The target was the Na+-translocating membrane potential-generating system MpsC domain-containing protein from Candidatus Saccharibacteria.

Target sequence: MPTFITPEVQAKRAANLKETEKRMEELRKNEVSRFFEEGISEFCEEVRKAAINEYLMKGKLPDEICIYDHDLLITSAVANNSECRKELLKELQSLEEKVRDVEFSYTESNPWVATTDPCIVVYFSNNQE

Starting minibinder sequence: MSKKERRRAIRAFARFLHQQLFETLKRMRKRGKSVDSMLEVLDEYKDIIFKTSKEPYFQYKWYEIKRHFVL

Here is the predicted structure of the unmutated complex.
């Protein structure tokens, strides 16, 4: 049966897909590593600065703080890896006992269209008056 | 310029490069250009983007664009 789509053409496409998926998976792992190596400490410092500024302005910690990720530290790989969130929360709580929780606010977006940067949202204890 | 400001400027330029690559390939596909010609453009942008930033994020985005247009 004559065909334009020969086994050789099919194999060429399959190899390109396999190589691309392998490289993308390696890069997703590197995104997570970068978050652990750089992102946690940078977010903790930004949260600290924002919390101090809010305290200086209002005399109390805010109920929540949103820190936008202008450095592209929160990617889909990071947002979908629960260990990234857990470790960030652990580090924040080691610095401030009133930190209750942290969330990643990440919207899956077209990778070539500008969108609002992701953020973290840090929640503080509700027991303050 | 601070280290953070330089890093952010590099990221803005990398985002611009991804947008230009996407729009170029979109026009090429609309005009019926071959996969091989689109791969050639992808390779040219790869050299620039990977030289501009070592961050996995921008390298990953290049592969996403490749997958979208030629895979």
């Amino acid at each position: 049966m004559p065909t334009f789509i020969t086994p050789e053409v099919q194999a060429k496409r399959a190899a390109n897909l396999k190589e691309t998926e392998k490289r993308m998976e390696e890069l997703r792992k590197n995104e997570v590593s970068r978050f652990f190596e750089e992102g946690i400490s940078e977010f903790c410092e930004e949260v600290r600065k924002a919390a101090i500024n809010e305290y200086l302005m209002k005399g109390k910690l805010p109920d929540e703080i949103c820190i936008y990720d202008h450095d592209l530290l929160i990617t889909s790989a990071v947002a979908n890896n629960s260990e990234c969130r857990k470790e960030l929360l652990k580090e924040l709580q080691s610095l401030e006992e009133k930190v209750r929780d942290v969330e990643f606010s990440y919207t899956e977006s077209n990778p070539w269209v500008a969108t609002t940067d992701p953020c973290i949202v840090v929640y503080f204890s509700n027991n303050q008056e | 310029m601070s280290k953070k400001e330089r890093r952010r400027a590099i990221r803005a330029f990398a985002r611009f490069l991804h947008q230009q690559l996407f729009e170029t390939l979109k026009r090429m596909r609309k005009r019926g250009k071959s996969v091989d010609s689109m791969l050639e453009v992808l390779d040219e942008y790869k050299d620039i983007i990977f030289k501009t930033s070592k961050e996995p994020y921008f390298q990953y985005k290049w592969y996403e664009i490749k997958r979208h247009f030629v895979l």

Every structure, gain, loss and neutral result described here was computed rather than measured.

## Design 1

The first design combined F22->M, Y63->D and K66->L. Binder F22 had rested on target W112, Y63 lay against target T20, R23, M24 and L27, and K66 hydrogen-bonded to target N16. Checked in silico, it looked far worse than the starting binder. No reliable complex emerged, possibly because a short, charged aspartate could not cover the largely nonpolar patch under Y63.

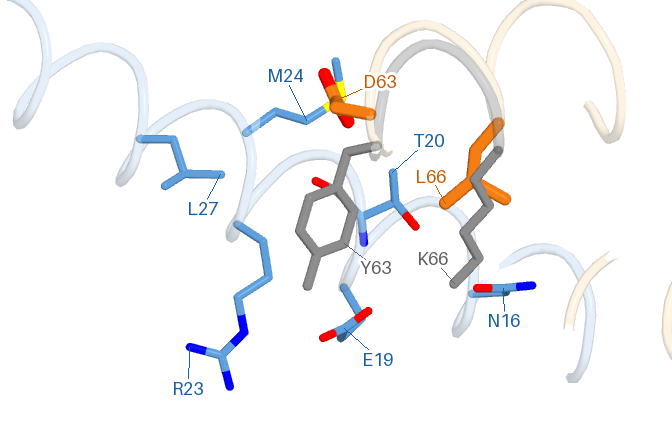
Y63->D and K66->L laid onto the earlier pose near target N16, T20, M24 and L27, with old side chains gray, new ones orange and target residues blue. Only one of the repeated predictions is pictured each time, with dashes for its possible hydrogen bonds; the text goes by what most predictions agree on, which may be fewer bonds.

## Design 2

R8->M, Y60->F and K61->R altered binder contacts with target H70 and D71 (R8), M24, L27 and R28 (Y60), and P111 (K61). Under these substitutions, predicted affinity hardly moved, and the starting binder was retained. M8 lost its contacts, F60 kept its packing but not the hydrogen bond to R28, and R61 added one to the P111 backbone. The R8 salt bridge and Y60 hydroxyl seemed dispensable, although new interactions may have compensated.

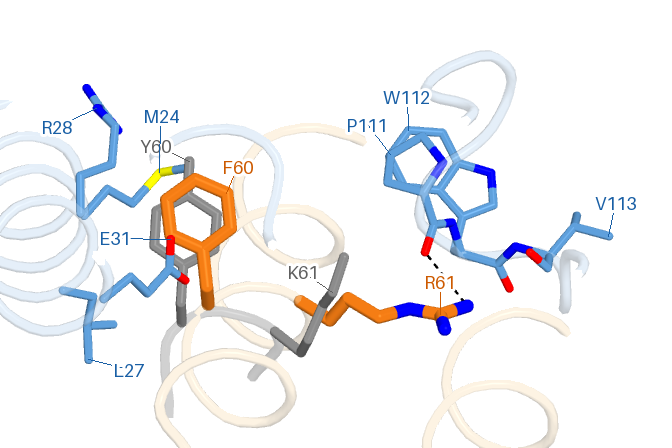
Y60->F and K61->R near target M24, L27, R28 and P111.

## Design 3

I65->L, K66->A and L71->D changed the binder's C-terminal end. I65 had touched target W112, K66 bonded to target N16, and L71 lay against target N16, L17 and T20. The result was predicted to bind far more poorly than the start. Its placement was uncertain; a carboxylate plausibly suited the leucine's site badly.

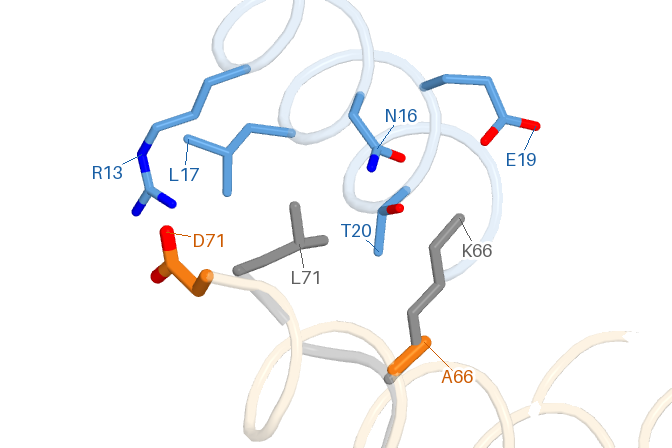
L71->D and K66->A laid onto the earlier pose near target R13, N16, L17 and T20.

## Design 4

R8->Q replaced the binder arginine touching target H70 and D71, and H68->K the histidine resting on target W112. The computed verdict was better, making this the best design so far, and both substitutions were carried forward. Neither new side chain held a steady contact, although binder D36 gained a salt bridge to target K12. That bridge had also appeared in the neutral design 2, so the contacts did not explain the gain.

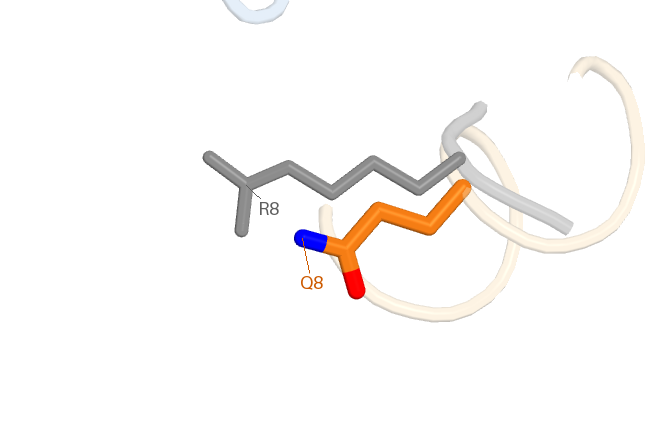
R8->Q, with the old binder laid onto the new pose.

## Design 5

F22->K and Q59->E introduced charges where the binder had touched target W112 and L27, respectively. In silico, the pair looked like a severe downgrade from design 4. No dependable pose was found. Both partners are hydrophobic, and burying a charge against either probably cost too much desolvation energy.

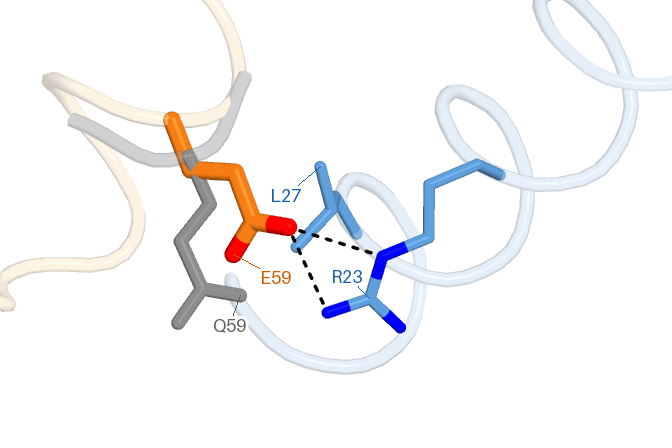
Q59->E beside target R23 and L27.

## Design 6

R15->I, Y57->M and E64->L came next. Binder R15 had paired with target D117, Y57 lay on target L72 and T75, and E64 grazed target M24 and P111. Predicted affinity fell sharply from that of design 4. Without a trustworthy complex, loss of the salt bridge could not be distinguished from altered packing.

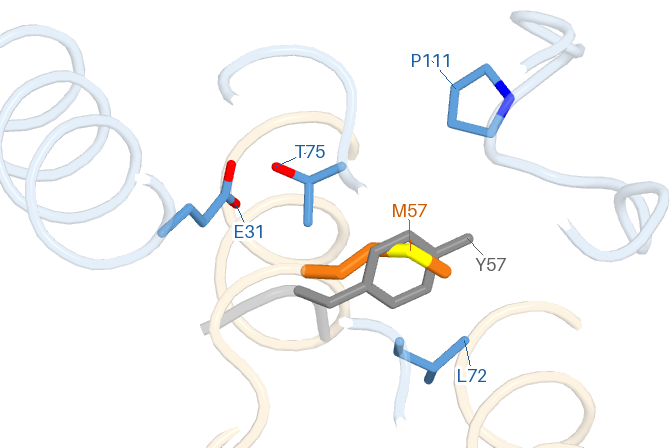
Y57->M among target E31, L72, T75 and P111.

## Design 7

In L39->A, P56->M and Y63->F, binder L39 had brushed target N16, P56 met target N30 and E31, and Y63 covered the target patch around M24. The modelled binder was likely far poorer than the best design so far. It could not be placed confidently. Since phenylalanine preserved the ring, losing the proline at the start of the third helix was as plausible a cause as losing the hydroxyl.

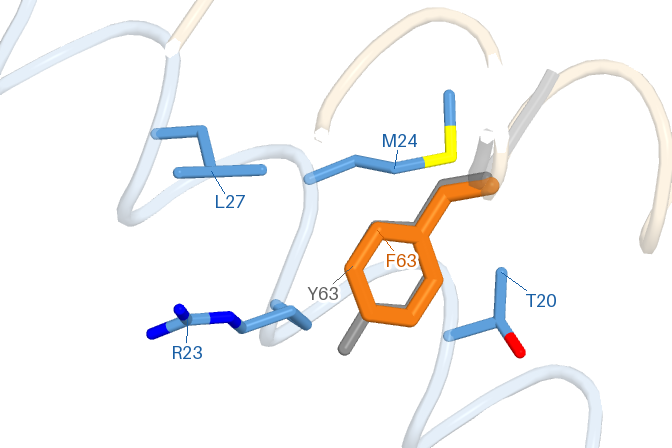
Y63->F against target T20, R23, M24 and L27.

## Design 8

K61->E and I65->M changed binder residues lying against target P111 and W112, respectively. The prediction was far worse than for design 4. No clear binding mode remained. The reversed charge may have been unwelcome near a target loop carrying E108, although the flexible methionine could also have contributed.

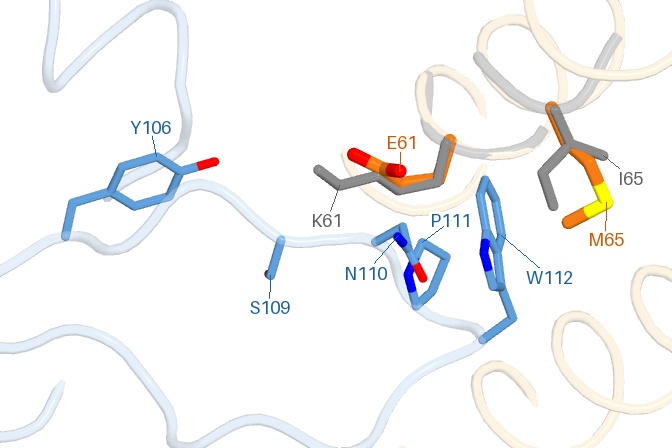
K61->E and I65->M beside target S109, N110, P111 and W112.

## Design 9

Y57->A removed the binder ring on target L72 and T75, while R67->F replaced an arginine that paired with target E21 and touched M24. Computationally, this looked like a large step down from design 4. The complex was unresolved, but phenylalanine could not have kept the salt bridge, which offered one explanation.

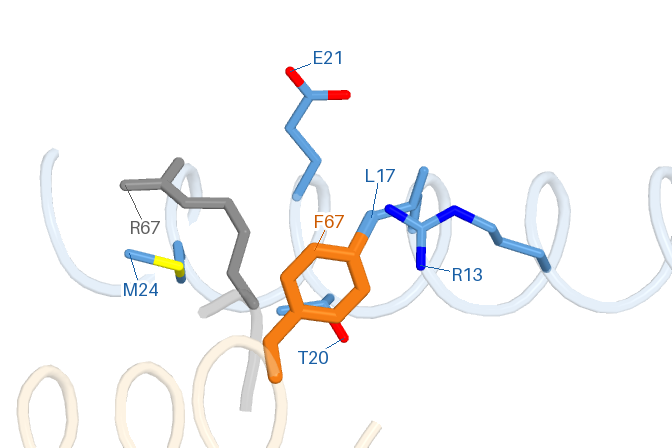
R67->F near target L17, T20, E21 and M24.

## Design 10

E55->Y and Y63->S were paired. Binder E55 had only skimmed target R34, D71 and L72, whereas Y63 lay along the target helix from T20 to L27. Expected affinity dropped far below that of design 4. No convincing pose resulted, and serine was probably too small to replace the ring's packing.

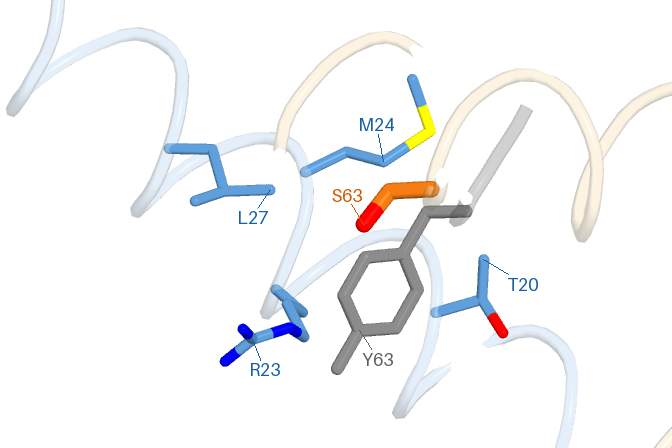
Y63->S facing target T20, R23, M24 and L27.

## Design 11

R7->P, F22->P and Y63->W replaced, respectively, the binder's partners for target D71, W112 and the patch around M24. The prediction indicated a much poorer binder than the best design so far. Its position was undetermined. Prolines probably disrupted the first helix, so little could be concluded about the tryptophan.

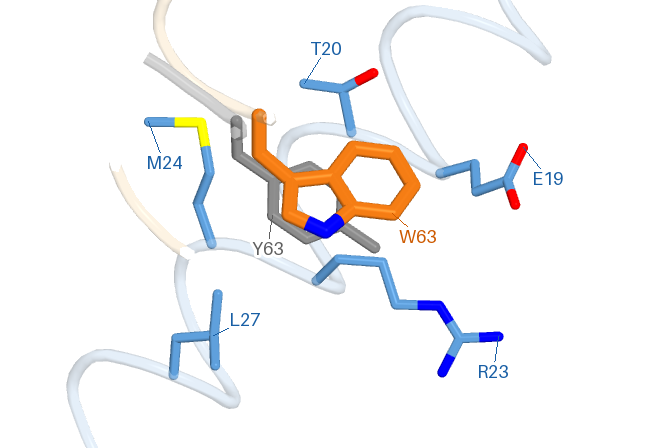
Y63->W near target T20, R23, M24 and L27.

## Design 12

K61->D, K66->A and L71->F followed. Binder K61 had touched target P111, K66 hydrogen-bonded to target N16 and T20, and L71 nestled against those two residues and L17. The computed call was far worse than design 4. No credible complex formed. As in design 8, an acid at position 61 was suspect, although lost hydrogen bonds or a bulkier terminus could also have mattered.

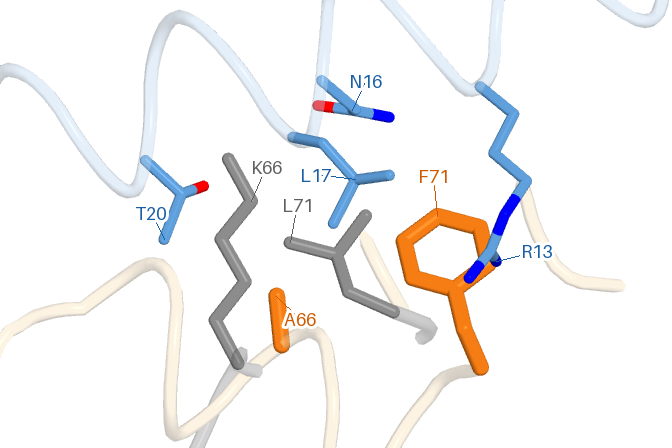
L71->F and K66->A laid onto the earlier pose near target R13, N16, L17 and T20.

## Design 13

D36->F and K66->Q altered the binder's salt bridge to target K12 and its hydrogen bonds to target N16 and T20. Tested in silico, they looked like a major downgrade from design 4. The pose was unreliable and the cause unclear, since the starting binder had lacked that bridge and design 2 had tolerated losing the N16 bond.

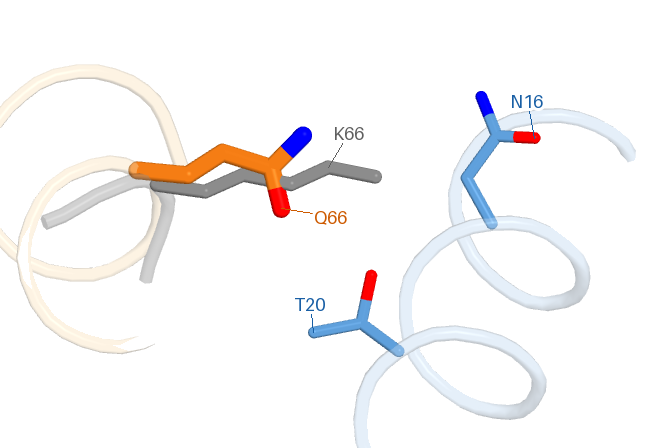
K66->Q beside target N16 and T20.

## Design 14

R11->A and L71->A shortened two binder side chains. R11 had engaged target H70, D71 and L72, while L71 touched target N16, L17 and T20 and bonded to R13 through its backbone. Predicted affinity moved downward from design 4. A11 only grazed L72, while A71 kept L17 and made a backbone bond to T20. Reduced contact at either site could have explained the decline.

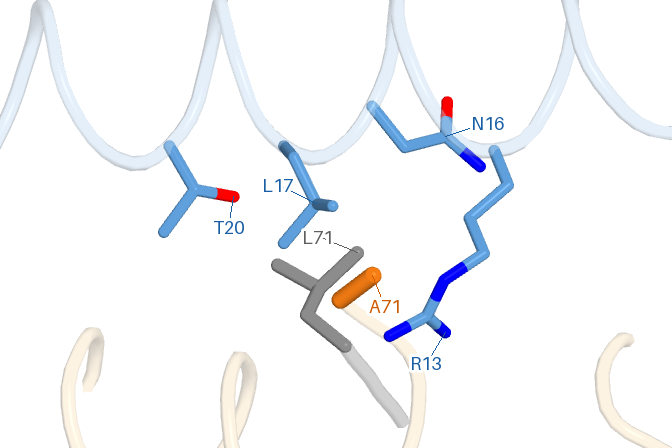
L71->A among target R13, N16, L17 and T20.

## Design 15

R11->N and L71->N changed the same two sites, and E55->D shortened a binder residue lightly touching target R34, D71 and L72. This was predicted to be a far weaker binder than the best design so far. D55 formed a salt bridge with R34, but N11 retained only L72, N71 retained only target L17, and binder K66 lost its hydrogen bonds. The losses apparently outweighed the new pairing.

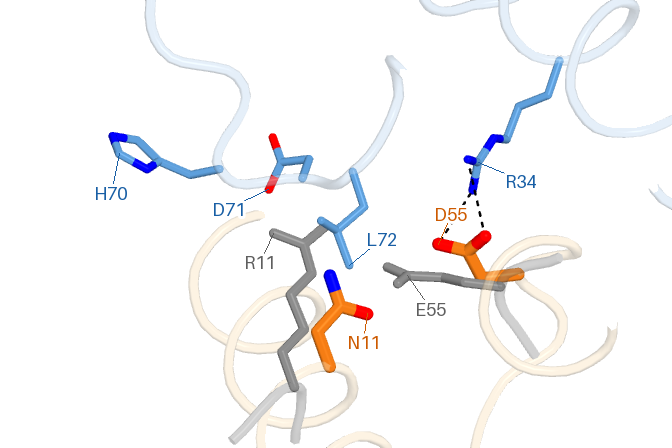
R11->N and E55->D near target R34, H70, D71 and L72.

## Design 16

K4->R, E55->D and Y60->R were combined. Binder K4 had lacked a steady partner, E55 had skimmed target R34, and Y60 lay on target M24, L27 and R28. The computed verdict was far better than design 4, and this became the best design so far.

R4, D55 and R60 formed salt bridges with target E46, R34 and E31, respectively. R60 also preserved the tyrosine's packing despite the nearby positive R28, as arginine's long aliphatic stem allows. Binder R11 shifted its salt bridge from target D71 to D117, no longer lying close to R34. Better charge complementarity probably drove the gain, though no substitution could be credited alone.

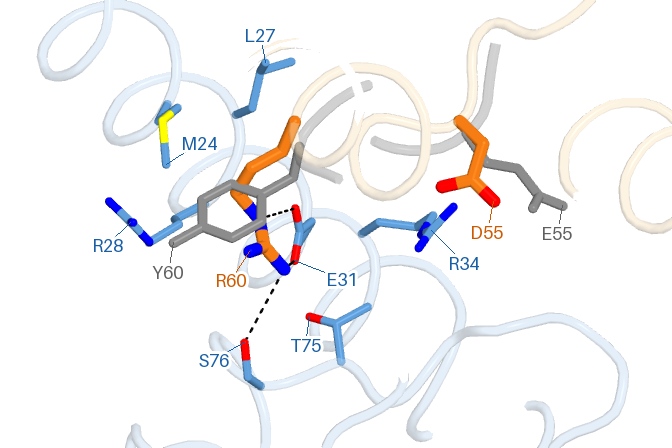
Y60->R and E55->D near target M24, L27, R28, E31 and R34.

## Design 17

R11->N, L39->Q and Y57->A were added to design 16. Binder R11 had contacted target H70, L72 and D117, L39 had no stable partner, and Y57 touched target L72, T75 and P111 while hydrogen-bonding to S109. In silico, the exchange looked neutral, and it was not kept. N11 bonded to target D71, Q39 brushed target N16, and A57 met target E31 and L72. R11 and Y57 thus seemed replaceable in this combination.

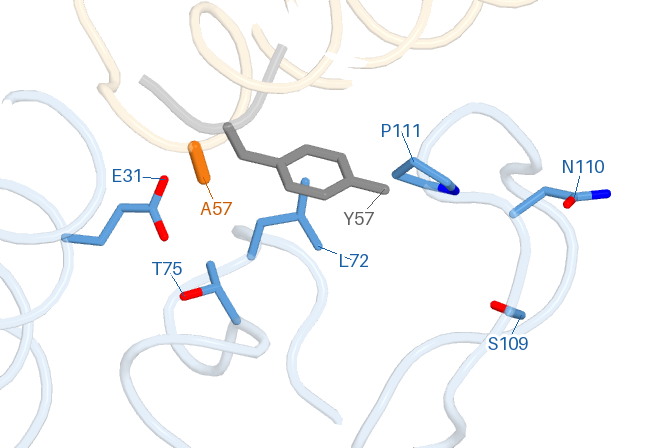
Y57->A among target E31, L72, T75, S109 and P111.

## Design 18

F16->A and S37->E changed binder residues without lasting target contacts, while R67->F replaced the partner of target E21 and M24. Modelled affinity fell far below that of design 16. F67 lay on target L17 and T20 instead, and A16 and E37 remained unengaged. The lost salt bridge was a likely cause, although removing F16 might also have loosened the binder's fold.

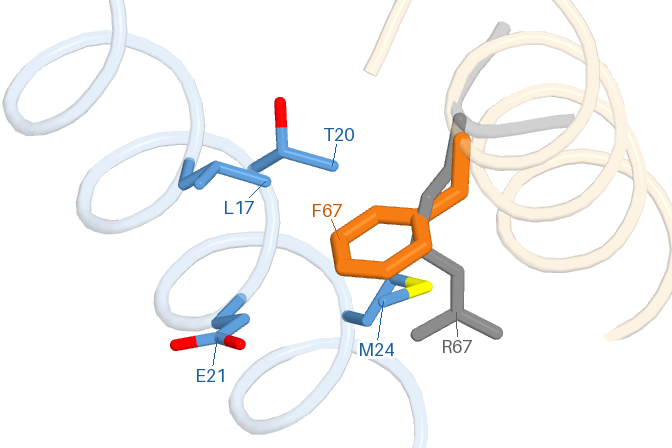
R67->F beside target L17, T20, E21 and M24.

## Design 19

Y57->A and R67->F were tried again, now on design 16, where binder Y57 spanned target L72, T75, S109 and P111, and R67 met target E21 and M24. The predicted binder was far poorer than the best design so far. A57 touched only target E31, and F67 only target L17. Because design 17 had tolerated Y57->A, suspicion fell mainly on R67->F, though it was never tested alone.

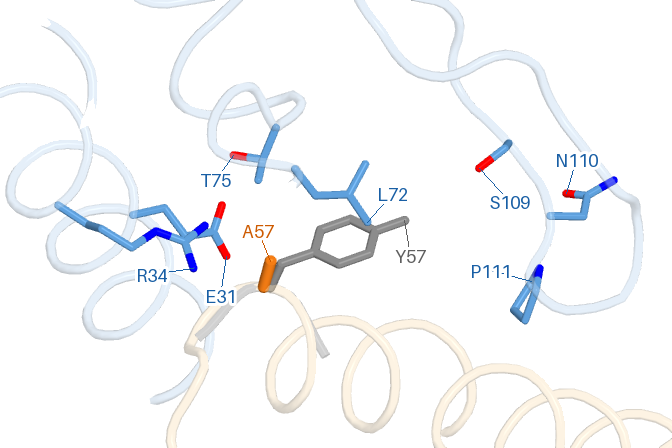
Y57->A near target E31, L72, T75 and P111.

## What the predictions favored

Design 16 was the best overall, predicted to bind far better than the start. It carried K4->R, R8->Q, E55->D, Y60->R and H68->K.

Final sequence: MSKRERRQAIRAFARFLHQQLFETLKRMRKRGKSVDSMLEVLDEYKDIIFKTSKDPYFQRKWYEIKRKFVL

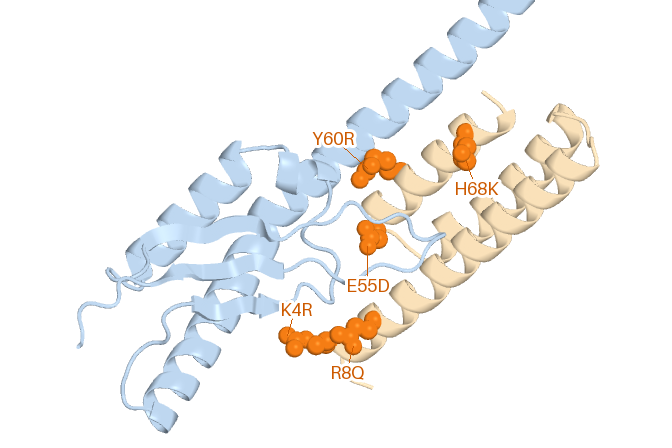
The final complex, with the target pale blue, the binder pale orange and side chains differing from the start as orange spheres.

Since substitutions always came in groups, preferences at single positions remained inferences. The predictions favored substantial packing along the target helix, with tyrosine at binder position 63 against T20, R23, M24 and L27, proline at 56 near N30 and E31, and leucine at 71 against L17. On the target loop, they favored hydrophobic binder F22 and I65 against W112, and a positive residue at 61 near E108 and P111.

Around this packing, they favored matched charges: binder arginines at 4, 60 and 67 facing target E46, E31 and E21, and aspartate at 55 facing target R34. Binder positions 8 and 68 accepted change, as did 11 and 57 in one combination. The predictions argued against acids at binder position 61, prolines within the first helix, phenylalanine at 67, and replacement of F22, Y63, K66 or L71.